A glutamate on one of the target's helices stands out at this site, a negative charge beside a patch of leucine and aromatic side chains. The target is a bacterial regulatory protein of the adaptive response, possibly just one domain of it, and the binder is a nanobody. The complexes are all computer models, and the binding outcomes are predictions drawn from them.

Target: MMKKLTPSVAMSEHQALYAALSARDRKFDGRFFVGVSSTGIYCRPVCSARTPKSENCSFYPSAAAAELAGFRPA

Starting nanobody: QVQLQESGGGLVQAGGSLRLSCAASGSDTSLFSMGWYRQAPGKEREFVATIGFTGSTYYADSVKGRFTISRDNAKNTVYLQMNSLKPEDTAVYYCAVSAVTPRSRDREYAYWGQGTQVTVSS

The predicted pose of the binder on its target:
């Protein structure tokens, strides 16, 4: 069984990006995309949809990355 | 589309040094963790080093003290300085950018570069 990497770096990055999503912070528009596991949709940080639960959010550097991960555009 | 291009590999004698570069294009990777992984023939790909957007670094035990990861966000580039190289460091070195997921698990959806060969002769 392989040892897991420490999660602390990924956790702090996730918290920061989720806060930007929650605030609809325009300075992040075009800098990340959120994939929402409960719906299978990805969106921009300024998307008008209801803010998903943190546990359902993954963040990608591009729309293409989100699509490769299996998400479809909103 | 994110594209990752590694460079700086080559043949070097044991005890020598190399500096690997990974230039990212197609998107701004400064908000994401980037890292180096390596794969020797017949072995599984293994973690080498990672750097987060806060500048936090983490290293595999086998390279700690000998390798240093760094990044230059203005150039959208991550580096791996490899010192005190050993024949056991021989591998193809891959750069990767990882998605940020709610659980810090293996990143099946990371983008990978094409790799650069590092060969350390005894």
């Amino acid at each position: 069984m392989m040892k897991k990497l420490t999660p602390s770096v990924a956790m702090s990055e996730h918290q920061a990006l989720y806060a930007a999503l929650s605030a609809r912070d325009r300075k992040f528009d075009g800098r990340f995309f959120v994939g929402v596991s409960s719906t299978g949709i990805y969106c921009r940080p300024v998307c008008s949809a209801r803010t998903p639960k943190s546990e359902n959010c993954s963040f990608y550097p591009s729309a293409a990355a989100a699509e490769l991960a299996g998400f479809r555009p909103a | 589309q994110v594209q990752l291009q590694e460079s700086g590999g080559g043949l070097v004698q044991a005890g020598g040094s190399l500096r690997l570069s990974c230039a990212a294009s197609g998107s701004d990777t400064s908000l994401f963790s980037m890292g180096w992984y390596r794969q020797a023939p017949g072995k599984e790909r293994e973690f080498v080093a990672t750097i987060g957007f806060t500048g936090s670094t983490y290293y595999a035990d086998s390279v700690k003290g000998r390798f240093t990861i760094s990044r230059d966000n203005a150039k959208n580039t991550v580096y791996l300085q490899m010192n005190s190289l050993k024949p056991e460091d021989t591998a193809v070195y891959y750069c990767a950018v990882s998605a940020v997921t709610p659980r810090s698990r293996d990143r099946e959806y990371a983008y990978w570069g094409q790799g650069t060969q590092v060969t350390v002769s005894s």

Numbering runs sequentially along each chain, with no antibody scheme. The glutamate is the target's E13, initially touched by binder S33, F53 and V100. Each candidate is compared with the parent, the best design so far.

## Candidate 1

If L to I at position 31 is tested, it should come out far behind the parent. In CDR1, L31 lies against the target's L17, F28 and R31, but isoleucine yields no reliable pose. Branching nearer the backbone may suit this patch poorly.

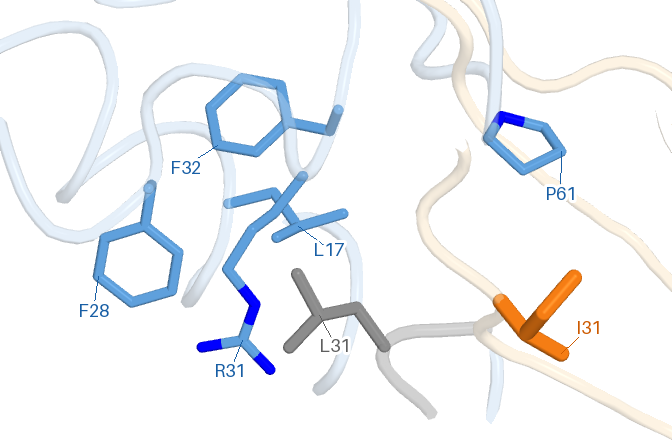
L to I at position 31, laid onto the parent's pose, with the old side chain gray, the new one orange and target L17, F28 and R31 blue. Dashes in these pictures mark polar contacts in a single prediction; some don't hold up in repeat predictions, and the text doesn't count them.

## Candidate 2

With S to H at position 33 and V to Y at position 100, the mutant should bind less avidly than the parent. H33 preserves the hydrogen bond to target E13. In CDR3, Y100 keeps valine's backbone pairing with target F59 and reaches V9, but both it and binder P102 lose target H14. The ring may be too bulky, though neither swap is isolated.

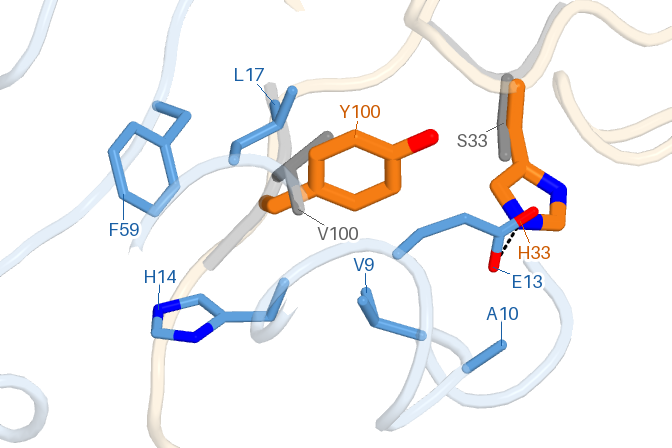
S to H at position 33 and V to Y at position 100, with target V9, E13, H14 and F59.

## Candidate 3

Predicted binding after F to R at position 53 and T to F at position 54 is greatly improved. In CDR2, R53 retains the packing and backbone hydrogen bond with target E13 but lets go of A16. F54 covers both, where threonine made no lasting contact. Added burial and a positive charge near the glutamate could each help. Both swaps enter the parent.

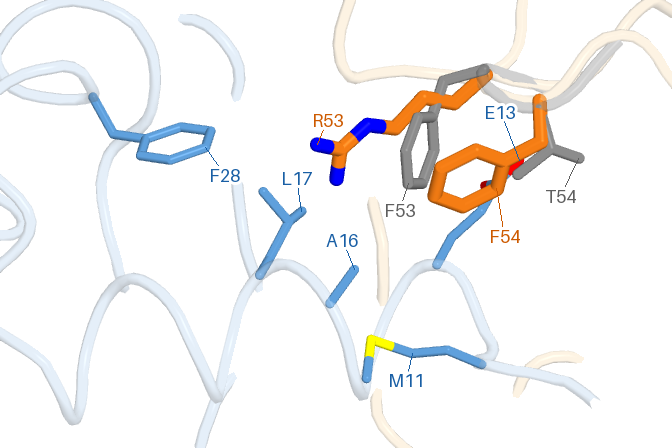
F to R at position 53 and T to F at position 54, with target E13 and A16.

## Candidate 4

The variant with L to N at position 31 and E to L at position 108 is expected to lose much of its affinity. Binder L31 rests on target L17, F28, R31 and F32, and binder E108 on Y60, but the variant cannot be placed with confidence. A polar amide on that greasy patch is a plausible culprit, though E108 changes too.

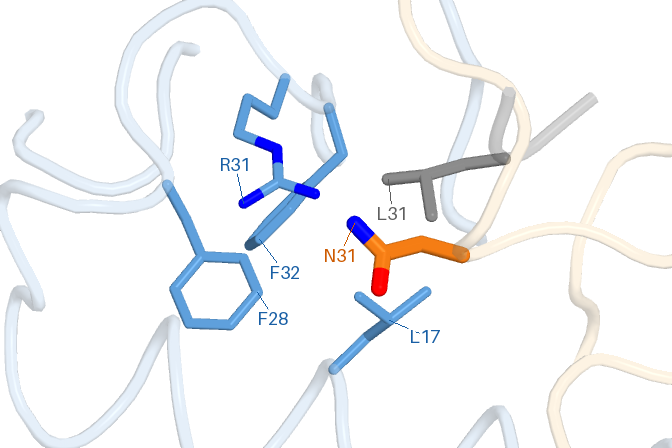
L to N at position 31, with target L17, F28, R31 and F32.

## Candidate 5

If F to Y at position 54 and P to S at position 102 are tested together, they should fall far behind the parent. Binder F54 covers target E13 and A16, while P102 meets H14, E55 and C57. With an added hydroxyl on one loop and a proline gone from the other, no dependable pose emerges to show which matters.

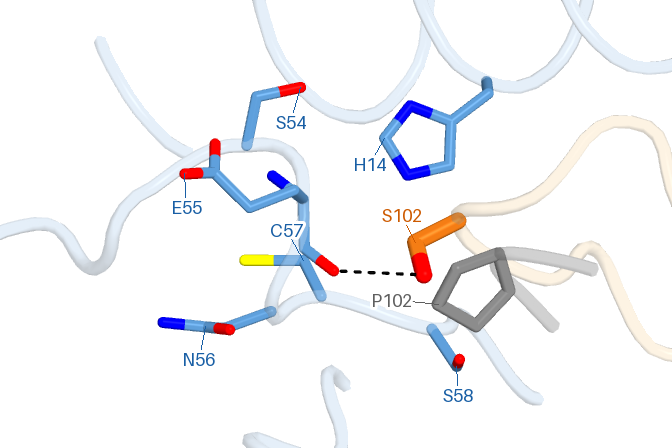
P to S at position 102, with target H14, E55 and C57.

## Candidate 6

The mutant with S to P at position 33 and R to L at position 53 should bind less avidly than the parent. Proline gives up serine's hydrogen bond and only grazes target E13. L53 keeps arginine's contacts with that glutamate, but lacks its charge. Either loss could be responsible.

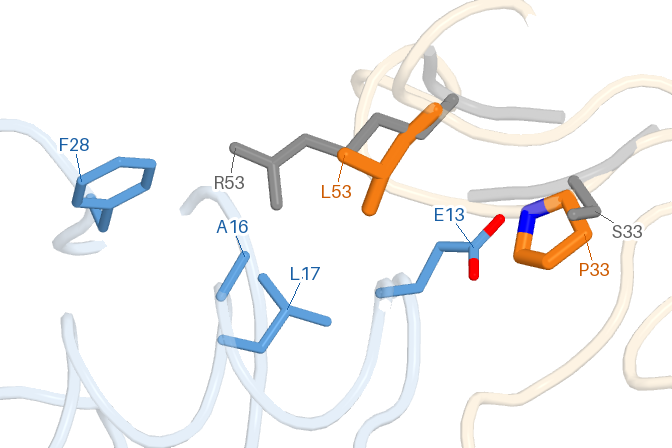
S to P at position 33 and R to L at position 53, with target E13 and A16.

## Candidate 7

Binding after S to P at position 33 alone is predicted to improve. The residue trades its hydrogen bond to target E13 for packing against L5, and binder Y111 loses its bond to the backbone of target A65. The contacts hardly explain a gain, though proline may steady the loop. P33 is carried forward, and L53 now looks like the liability in the previous candidate.

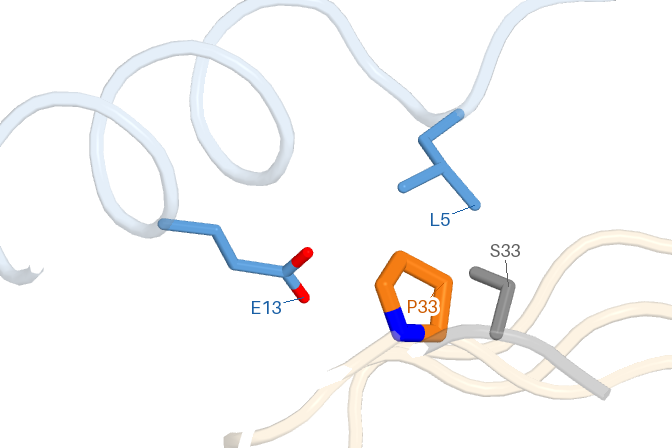
S to P at position 33, with target L5 and E13.

## Candidate 8

The variant with only P to S at position 102 is expected to lose affinity. Serine stays on target H14 and E55, even bonding to the E55 backbone, but leaves C57 and S58. The pose shifts, and binder E108 loses a hydrogen bond to target Y60. Proline probably both fits the strand and holds CDR3 in shape.

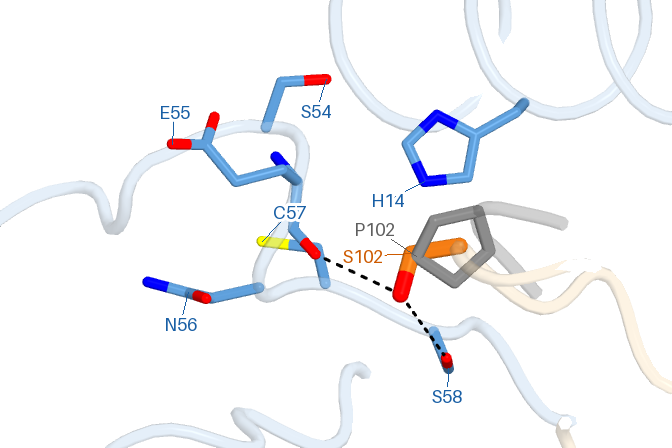
P to S at position 102, with target H14, E55, C57 and S58.

## Candidate 9

If S to L at position 27 and G to R at position 52 are tested, the pair should come out ahead of the parent. L27 packs against target P61, replacing a hydrogen bond to its backbone. Where glycine scarcely reached target E13, R52 adds packing and a salt bridge, and binder P33 now meets E13 too. Both swaps are kept, with the credit undivided.

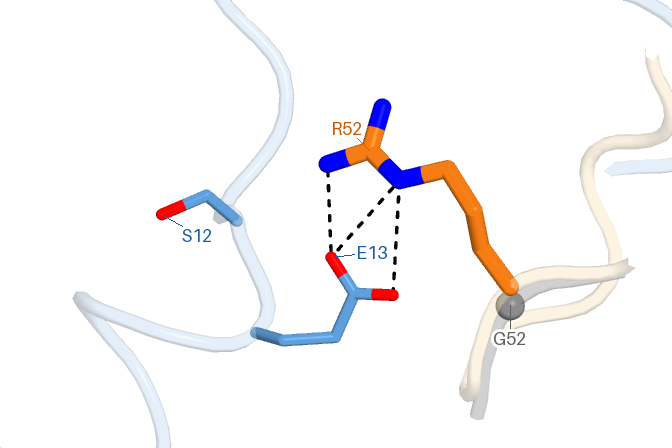
G to R at position 52, with target S12 and E13.

## Candidate 10

With L to F at position 31, the mutant should bind less avidly than the parent. The ring touches target L17, F28 and R31 just as leucine does, but binder S30 loses its hydrogen bond to target R31, and V100 its packing on F59. Hydrophobicity alone seems insufficient, and the larger ring may displace its neighbors.

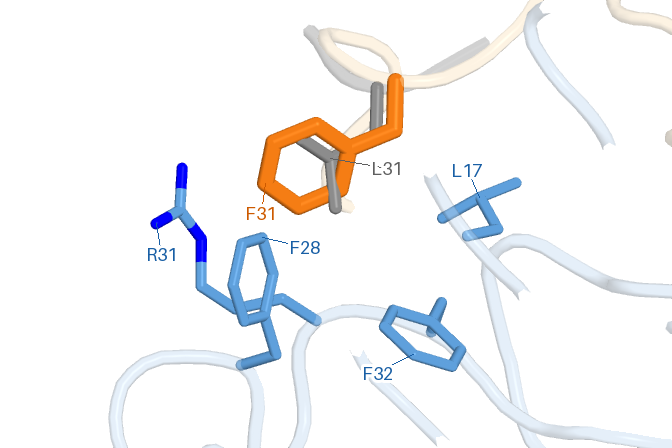
L to F at position 31, with target L17, F28 and R31.

## Candidate 11

Predicted binding after R to L at position 52 is essentially unchanged. Leucine still lies against target E13 without the salt bridge, while binder R53 and V100 lose packing on E13 and F59 respectively. The charge at 52 therefore looks dispensable. The parent keeps R52.

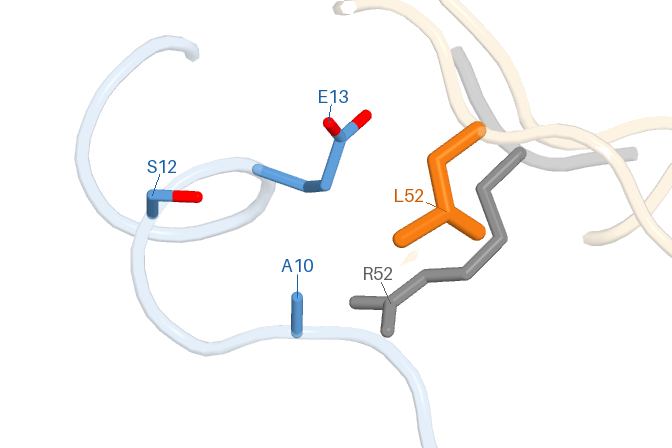
R to L at position 52, with target S12 and E13.

## Candidate 12

The variant with F to S at position 32 and Y to Q at position 111 is expected to lose affinity. Binder F32 nestles among the target's F32, F59, Y60 and P61, whereas serine merely brushes P61. Q111 gives up tyrosine's hydrogen bond to target S62 and its packing on A65. Losing either ring could account for the decline.

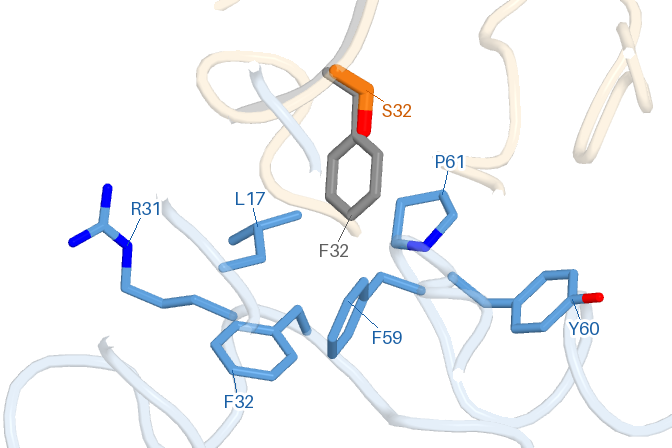
F to S at position 32, with target F32, F59, Y60 and P61.

## Candidate 13

If Y to D at position 58 is tested, it should come out about level with the parent. Binder Y58 touches target L5 and T6 in the starting design, but by now neither it nor aspartate holds a contact, which probably explains the tolerance. The parent stays as it is.

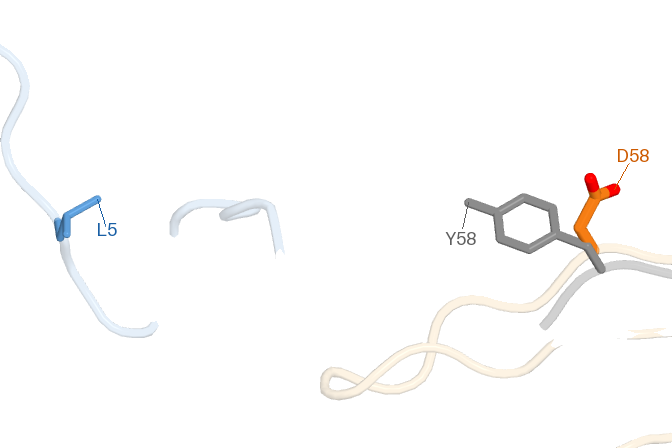
Y to D at position 58, with target L5.

## Candidate 14

The mutant with L to V at position 31 and P to T at position 33 should bind far less avidly than the parent. The shorter valine keeps target R31 but loses L17 and F28. T33 hydrogen bonds to target E13, yet binder R53 comes off that residue and F54 off A16. An underfilled patch fits the earlier results at 31, though losing proline may contribute.

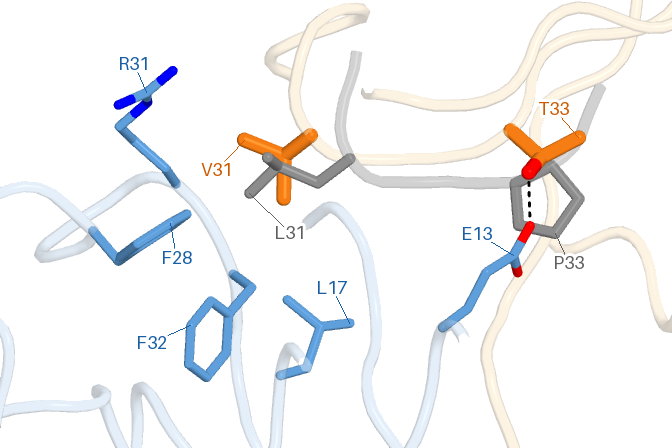
L to V at position 31 and P to T at position 33, with target E13, L17, F28 and R31.

## Candidate 15

Predicted binding after F to M at position 32 and R to Y at position 53 is sharply reduced. Methionine keeps the ring's partners, but Y53 only skims target E13 and F28, forfeiting the backbone hydrogen bond. Binder L31 also slips off target L17. The visible damage lies mostly around 53, although methionine is not cleared.

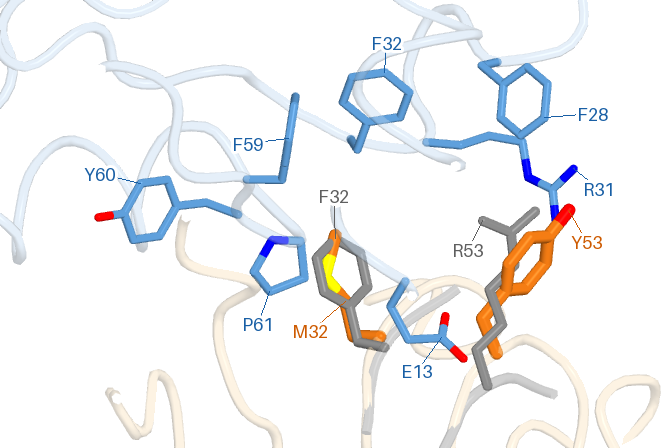
F to M at position 32 and R to Y at position 53, with target E13, F28, F32 and F59.

## Candidate 16

The variant with F to P at position 32 and Y to N at position 58 is expected to lose much of its affinity. No trustworthy pose is found. Since 58 makes no steady contact and tolerates aspartate, suspicion falls on the proline, which takes the ring out of the target's aromatic cluster and may distort CDR1.

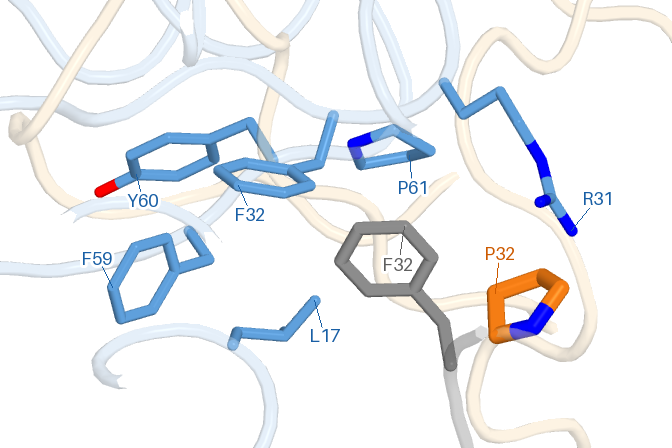
F to P at position 32, laid onto the parent's pose, with target F32, F59, Y60 and P61.

## What the target wants

The best design is candidate 9, which carries L27, P33, R52, R53 and F54. It has a confidently modelled interface and is predicted to bind far better than the start.

Final nanobody: QVQLQESGGGLVQAGGSLRLSCAASGLDTSLFPMGWYRQAPGKEREFVATIRRFGSTYYADSVKGRFTISRDNAKNTVYLQMNSLKPEDTAVYYCAVSAVTPRSRDREYAYWGQGTQVTVSS

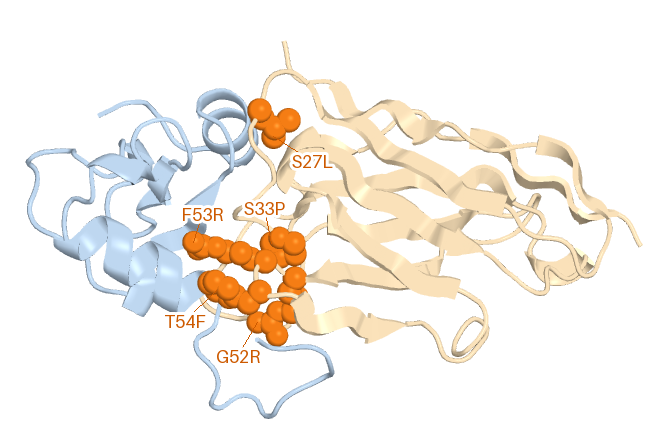
The final complex, with the target pale blue, the binder pale orange and side chains that differ from the start as orange spheres.

The predictions favor a closely fitted hydrophobic center: binder L31 against target L17, F28 and R31, and binder F32 among target F32, F59, Y60 and P61. Around target E13 they favor proline at 33, arginine at 53 and a side chain that packs at 52, where leucine serves about as well as arginine. Binder F54 on target A16 and L27 on P61 belong to the favored design, though each arrives with another swap.

In CDR3, the models favor proline at 102 against target H14 and the nearby strand, and they retain V100, backbone-paired with target F59, and Y111, bonded to S62. Binder D28 and S30 hold target R31 but are never varied, while position 58 appears tolerant.

The swaps to avoid are those that reshape L31 or trade P102 for serine and, less certainly, those that remove the ring at 32, replace R53 or enlarge V100. A new hydrogen bond is unlikely to repay lost packing on this surface.